# A minibinder against a sigma-70 region 2 protein

The target is an RNA polymerase sigma-70 region 2 domain-containing protein from Planctomycetales, possibly a single domain of it: MSDAPLIKQFLQYQADFMSYLMAITRNFDAAEEIFQNAAIVVMERSEADEPIRDFRAWSKEIVRRQALRHLRQETKVEWAQSLEPALMEQITRVFLEDTASETVAKQESIALRHCIRQASDENRRMLSLRYEQQASFAEIGKLLGRTDAAVQKSLSRLRKKLHECVRAKMRLVEMSG

The starting design is a 74-residue minibinder: MSEEEEEKEELMIFKVRIDLAKEEIRELLKNGKDEKDFKKDLKQAAASILYFAKKAYKLGYKKDFDFEFEEEEE

Backbone model:
Amino acid sequence: MSDAPLIKQFLQYQADFMSYLMAITRNFDAAEEIFQNAAIVVMERSEADEPIRDFRAWSKEIVRRQALRHLRQETKVEWAQSLEPALMEQITRVFLEDTASETVAKQESIALRHCIRQASDENRRMLSLRYEQQASFAEIGKLLGRTDAAVQKSLSRLRKKLHECVRAKMRLVEMSG
Amino acid sequence: MSEEEEEKEELMIFKVRIDLAKEEIRELLKNGKDEKDFKKDLKQAAASILYFAKKAYKLGYKKDFDFEFEEEEE
């Protein structure tokens, strides 16, 4: 029987809910706060003693509504610096509909890892400085003897090369499938 | 490679994927693609972001999950 208390069922999806909340807020503390607020709503509903026909759909909608409520409160000034509105809408749609293939996303992760490991030593160092160590363009420039503008252009070119490499590997996977 | 080094590499790869998705979105918006193809590509980028966010959460990168990337030059 999967009629465990609603809060217990809700917690079984914590990773899925947190992935959505982290993707749209890009802030772990905000995501955790929203998750806790949603959990409170779920606990209050369990006191109503009414069955829920589709717990997964119901709980996702609670999470979505709590996220939207939080974003309205937090984004009055910084609204324009969030993710593209079209991207946020699609992240929410994919989350609600379960329409994405995790298999495809996992295959992309494997491909991207291979593409990064195939890059030159200098390019891998630049990726590590930028993304692992979170160095600014100016800091990377100081280490590499380049201007921050030159570093920014080099990273842009590298990301395009990585994108092309990943697309090529993904086409091979599709042909094999 | 140590467990800590492997976790740091996974987070780096995730951050790279996010930045690629942002560039994909910018390119799609600029190029005036067919609306159907644009929405399909946008949906796939969203799915990838959700997958990588879940992977990062499961690996315990809670304090390092803040992905505010600087915009490139206008």

The site is mostly helical. The binder's first helix lies against target L112, Y131 and several arginines, and its second against target A15 to M22 and L87 to F95. Every structure and outcome here is computed, not measured. Each step makes replacements in the template, the best design so far, and is judged against it.

## The second helix and its neighbours

With E24A, L50F and A53V, the binder is predicted to hold the target less firmly. A24 loses the hydrogen bond to target H163, F50 gives up target I91 and V94, and V53 adds target M22. Either loss could be responsible.

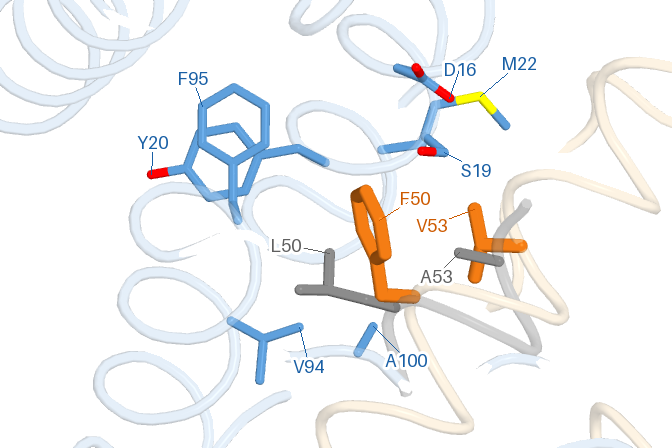
L50F and A53V near target S19, Y20, M22 and F95, with old side chains gray, new ones orange and target residues blue. Throughout, dashed lines are the polar contacts of just the one model drawn; a bond that most other predictions lack is treated as absent in the text.

When it comes to A47K, Y51R and K62L, predicted binding gets far worse, with no reliable pose. Binder A47 grazed target V94 and A100, Y51 lay against target E102, A105 and K106, and K62 against target F28. Long cationic side chains may fit poorly at 47 and 51, though any of the three could be at fault.

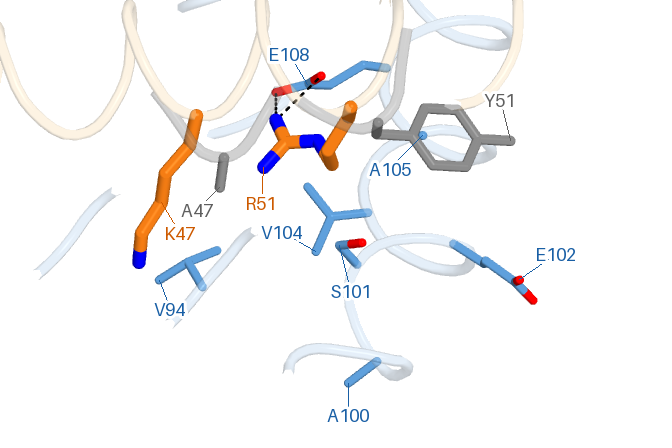
Y51R and A47K among target V94, A100, E102 and A105.

The Q44N and Y57I variant is expected to bind as strongly as the template. Position 44 was already peripheral. I57 loses target F28 and the hydrogen bond to target Q14 but still covers A15, M18 and M22, which apparently suffices.

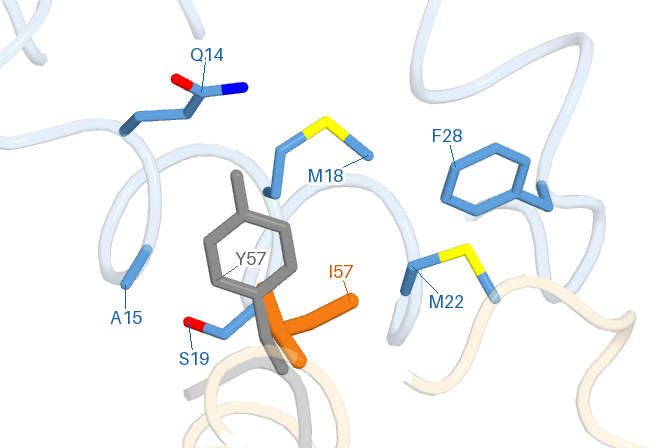
Y57I beside target Q14, A15, M18, M22 and F28.

Next come D19N and A46D, and the modelled hold is much looser, without a dependable pose. Asparagine cannot keep binder D19's salt bridge to target R159. Aspartate puts a charge where A46 nestled against target Q90 and I91, plausibly at a high cost in lost hydration.

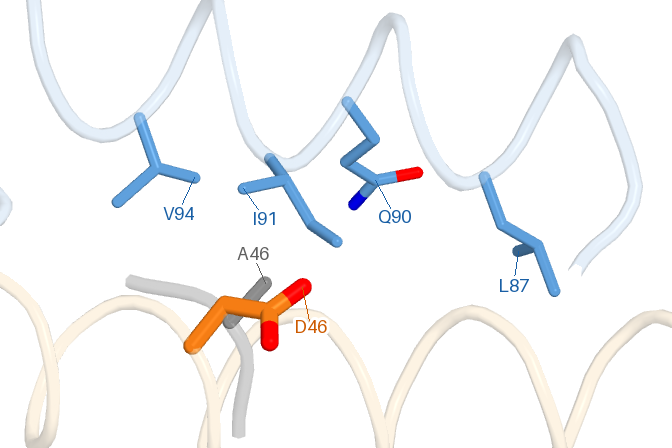
A46D facing target L87, Q90, I91 and V94.

With V16K and A46L, the predicted grip is far weaker and the placement uncertain. Lysine brings charge where binder V16 touched target L112 and Y131, and leucine adds bulk at 46. Both replacements of A46 would fit a space sized for alanine, but neither is tested alone.

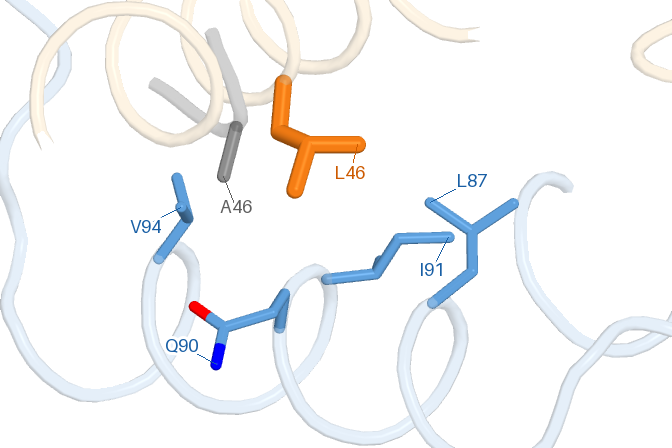
A46L facing target L87, Q90, I91 and V94.

For K15E, L50D and K62L, computed binding falls sharply and no convincing complex emerges. Binder K15 rested on target Y131, and L50 on the hydrophobic cluster of target Y20, I91, V94 and F95. A carboxylate in that cluster is the natural suspect, although K62L also featured in an earlier collapse.

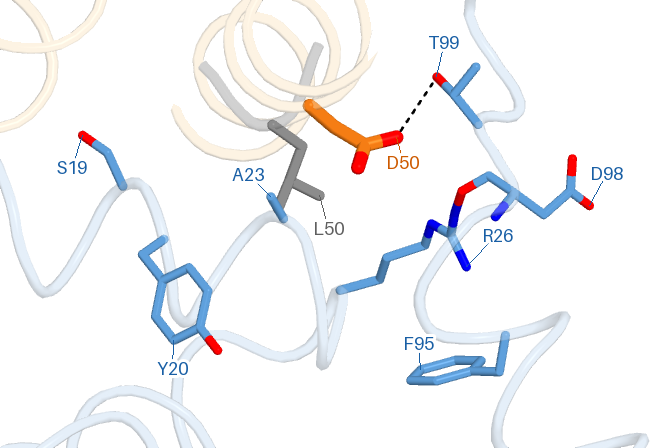
L50D near target S19, Y20, A23 and F95.

## The first helix and the tail

A binder carrying L20W, E73D and E74D is predicted to match the template. W20 keeps target L112 and trades target R159 for V166 and a hydrogen bond to H163, while binder V16 and R17 slip off L112. Gains and losses may cancel. Neither tail aspartate makes a lasting contact.

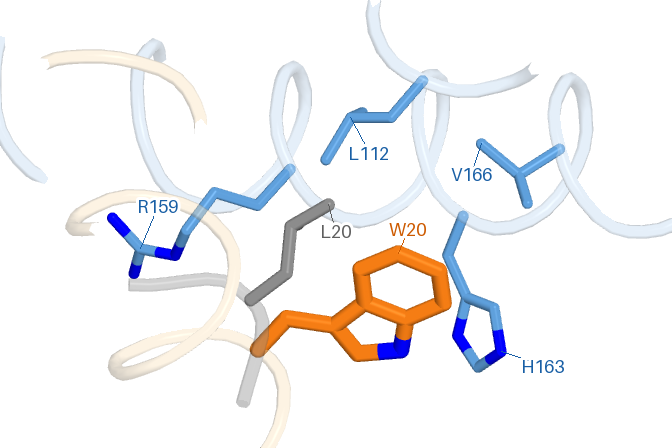
L20W among target L112, R159, H163 and V166.

After E23Y, D66Q and F69Y, the modelled hold is neither tighter nor looser. Y23 exchanges a salt bridge with target R159 for packing along R159, K160 and H163. Q66 reaches target N27, and Y69 leaves target Y131, suggesting that this tail contact is dispensable.

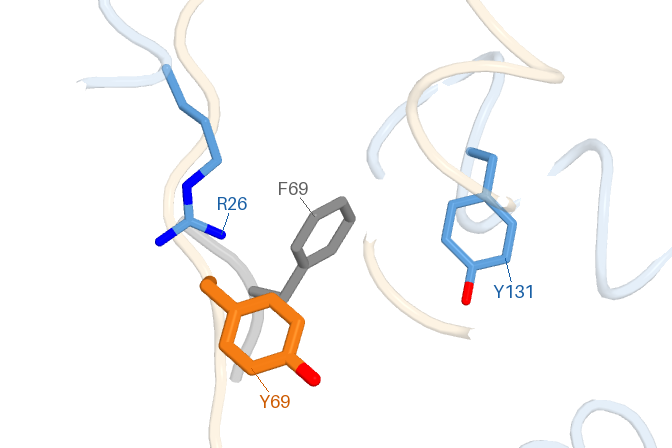
F69Y with target R26 and Y131.

With E9L, E23L and E24L, the binder is expected to hold on just as firmly. Salt bridges to target R113, R117 and R159 disappear, as does the hydrogen bond to target H163. L9 and L23 lean on R113 and R159 instead, so the arginines' aliphatic stems may offer comparable support.

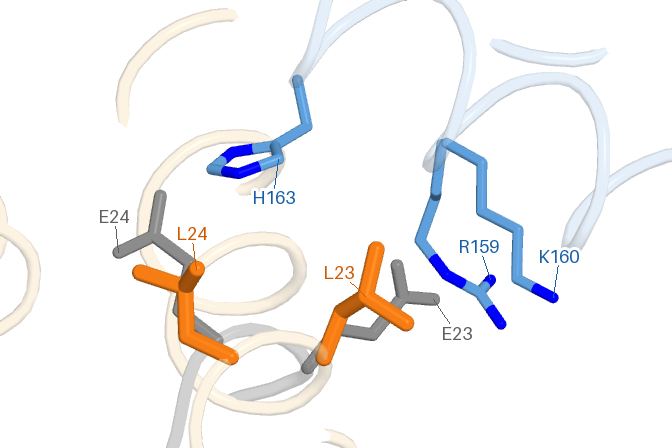
E23L and E24L beside target R159, K160 and H163.

## Around the rim and core

As for K54R, F69M and E73R, predicted binding stays where it was. R54 keeps the salt bridge to target D16 but loses target E102 and A15. M69 adds target R130 and the R73 backbone hydrogen-bonds to target Q152, with no net benefit.

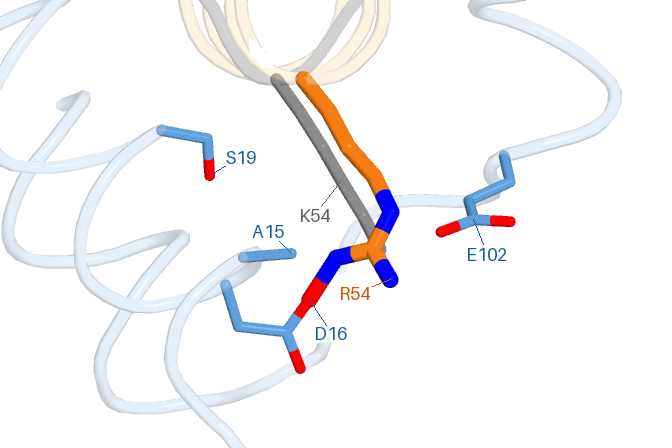
K54R near target A15, D16, S19 and E102.

The L29A, Y57F and E68A variant binds as strongly as the template in the prediction. Positions 29 and 68 had only glancing contacts. F57 keeps the tyrosine's packing without its hydrogen bond to target Q14, again suggesting that hydrophobic coverage is what counts here.

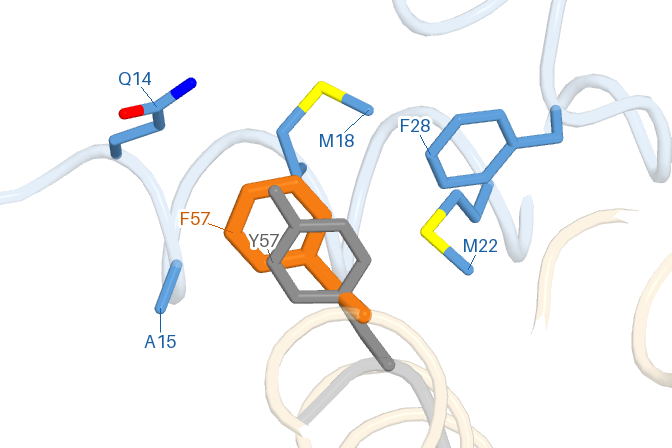
Y57F against target Q14, A15, M18, M22 and F28.

The next replacements are E24L and Q44F, and the computed hold is looser. L24 touches target H163 without hydrogen bonding, and F44 meets target E108. E24L was tolerated earlier, which points tentatively to the phenyl ring as a poor neighbour for that carboxylate.

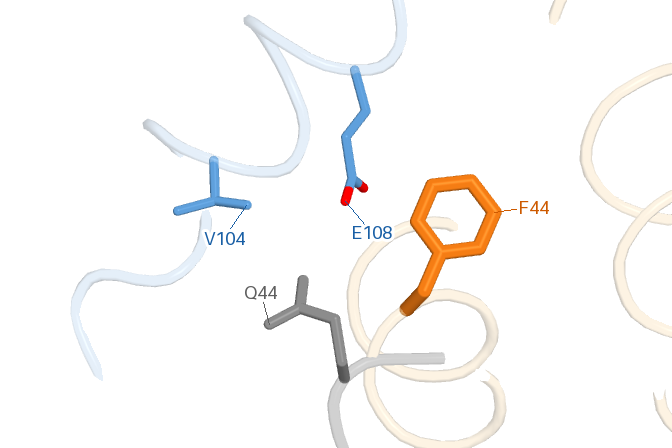
Q44F beside target V104 and E108.

With I49V and L50F, the binder is predicted to grip less firmly. The shorter V49 no longer reaches target L87 and I91. F50 this time keeps the leucine's partners and adds target A23, so the loss at 49 is the readier explanation, though both designs containing F50 fall behind.

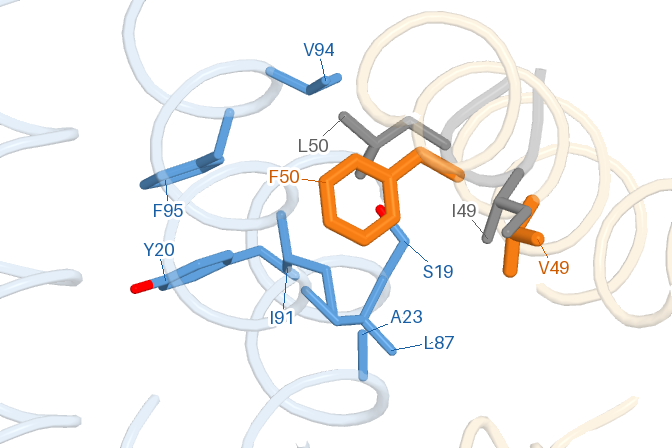
L50F and I49V among target Y20, L87, I91, V94 and F95.

Turning to K54L, K58Q and K62G, predicted binding gets better, and this design becomes the template. L54 keeps target A15 and S19 while shedding salt bridges to target D16 and E102. Q58 and G62 only brush the target. The pose shifts, and binder R17 gains a hydrogen bond to the target A105 backbone. Leucine may suit these small neighbours better than lysine or arginine, but no replacement can be credited alone.

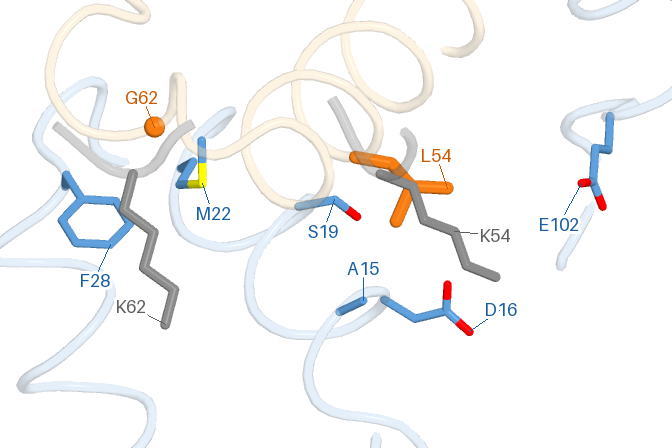
K54L and K62G near target A15, D16, S19, M22 and F28.

Adding R17Q and E68N gives a binder expected to bind more strongly than the template, and both are carried forward. Q17 loses the salt bridge to target E108 but keeps the A105 backbone hydrogen bond and packing on target S109 and L112. N68 stays marginal. Binder L50, Y51 and F52 gain contacts with target A100, K106 and A105, so the smaller, neutral glutamine may let the second helix settle closer.

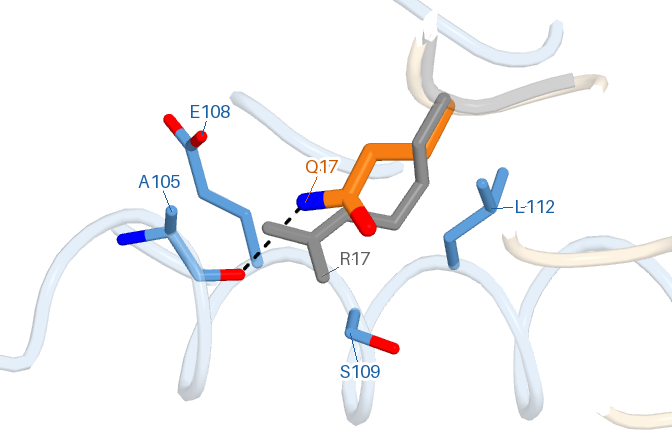
R17Q among target A105, E108, S109 and L112.

With K8Q, A56I and F67E, the modelled hold is much looser, and the binder adopts a different pose. Q8 still only grazes target E132, and I56 makes no stable contact. E67 loses the phenylalanine's packing on target M22 and R26. That loss, or crowding at 56, could explain the move.

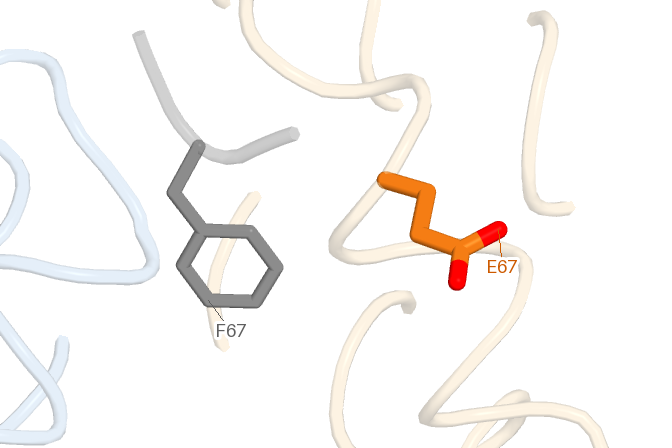
F67E, with the old binder laid onto the new pose and no target residue close enough to draw.

## What the target asks of a binder

The best design carries R17Q, K54L, K58Q, K62G and E68N, and is predicted to bind far better than the start, with a confidently modelled interface: MSEEEEEKEELMIFKVQIDLAKEEIRELLKNGKDEKDFKKDLKQAAASILYFALKAYQLGYGKDFDFNFEEEEE

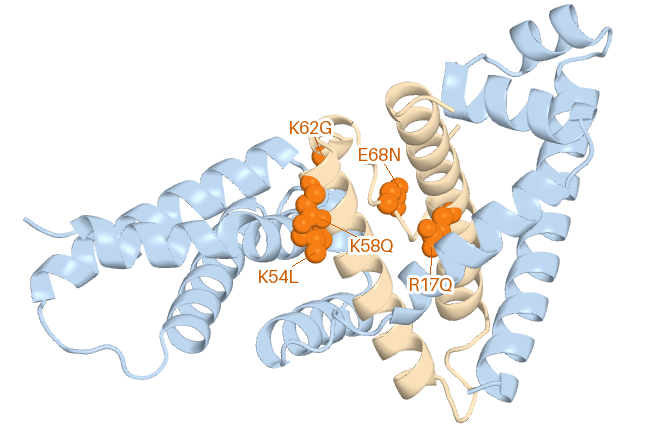
The final complex, with the target pale blue, the binder pale orange and side chains that differ from the start as orange spheres.

The predictions favor a hydrophobic second helix: small A46 and A47, with I49 and L50 against target L87 to F95, Y51 on target A105 and K106, and L54 on target A15 and S19. Binder position 57 accepts tyrosine, phenylalanine or isoleucine. On the first helix, they favor nonpolar M12, I13, V16 and L20 along the surface around target L112 and Y131, neutral Q17, and D19 hydrogen-bonding to Y131. Salt bridges from binder positions 9 and 23 look optional.

The predictions argue against charge at binder positions 16, 46, 47, 50, 51 or 67, extra bulk at 44, 46, 50 or 56, a shorter side chain at 49, and leucine at 62. Since every step combines replacements, these preferences remain inferences.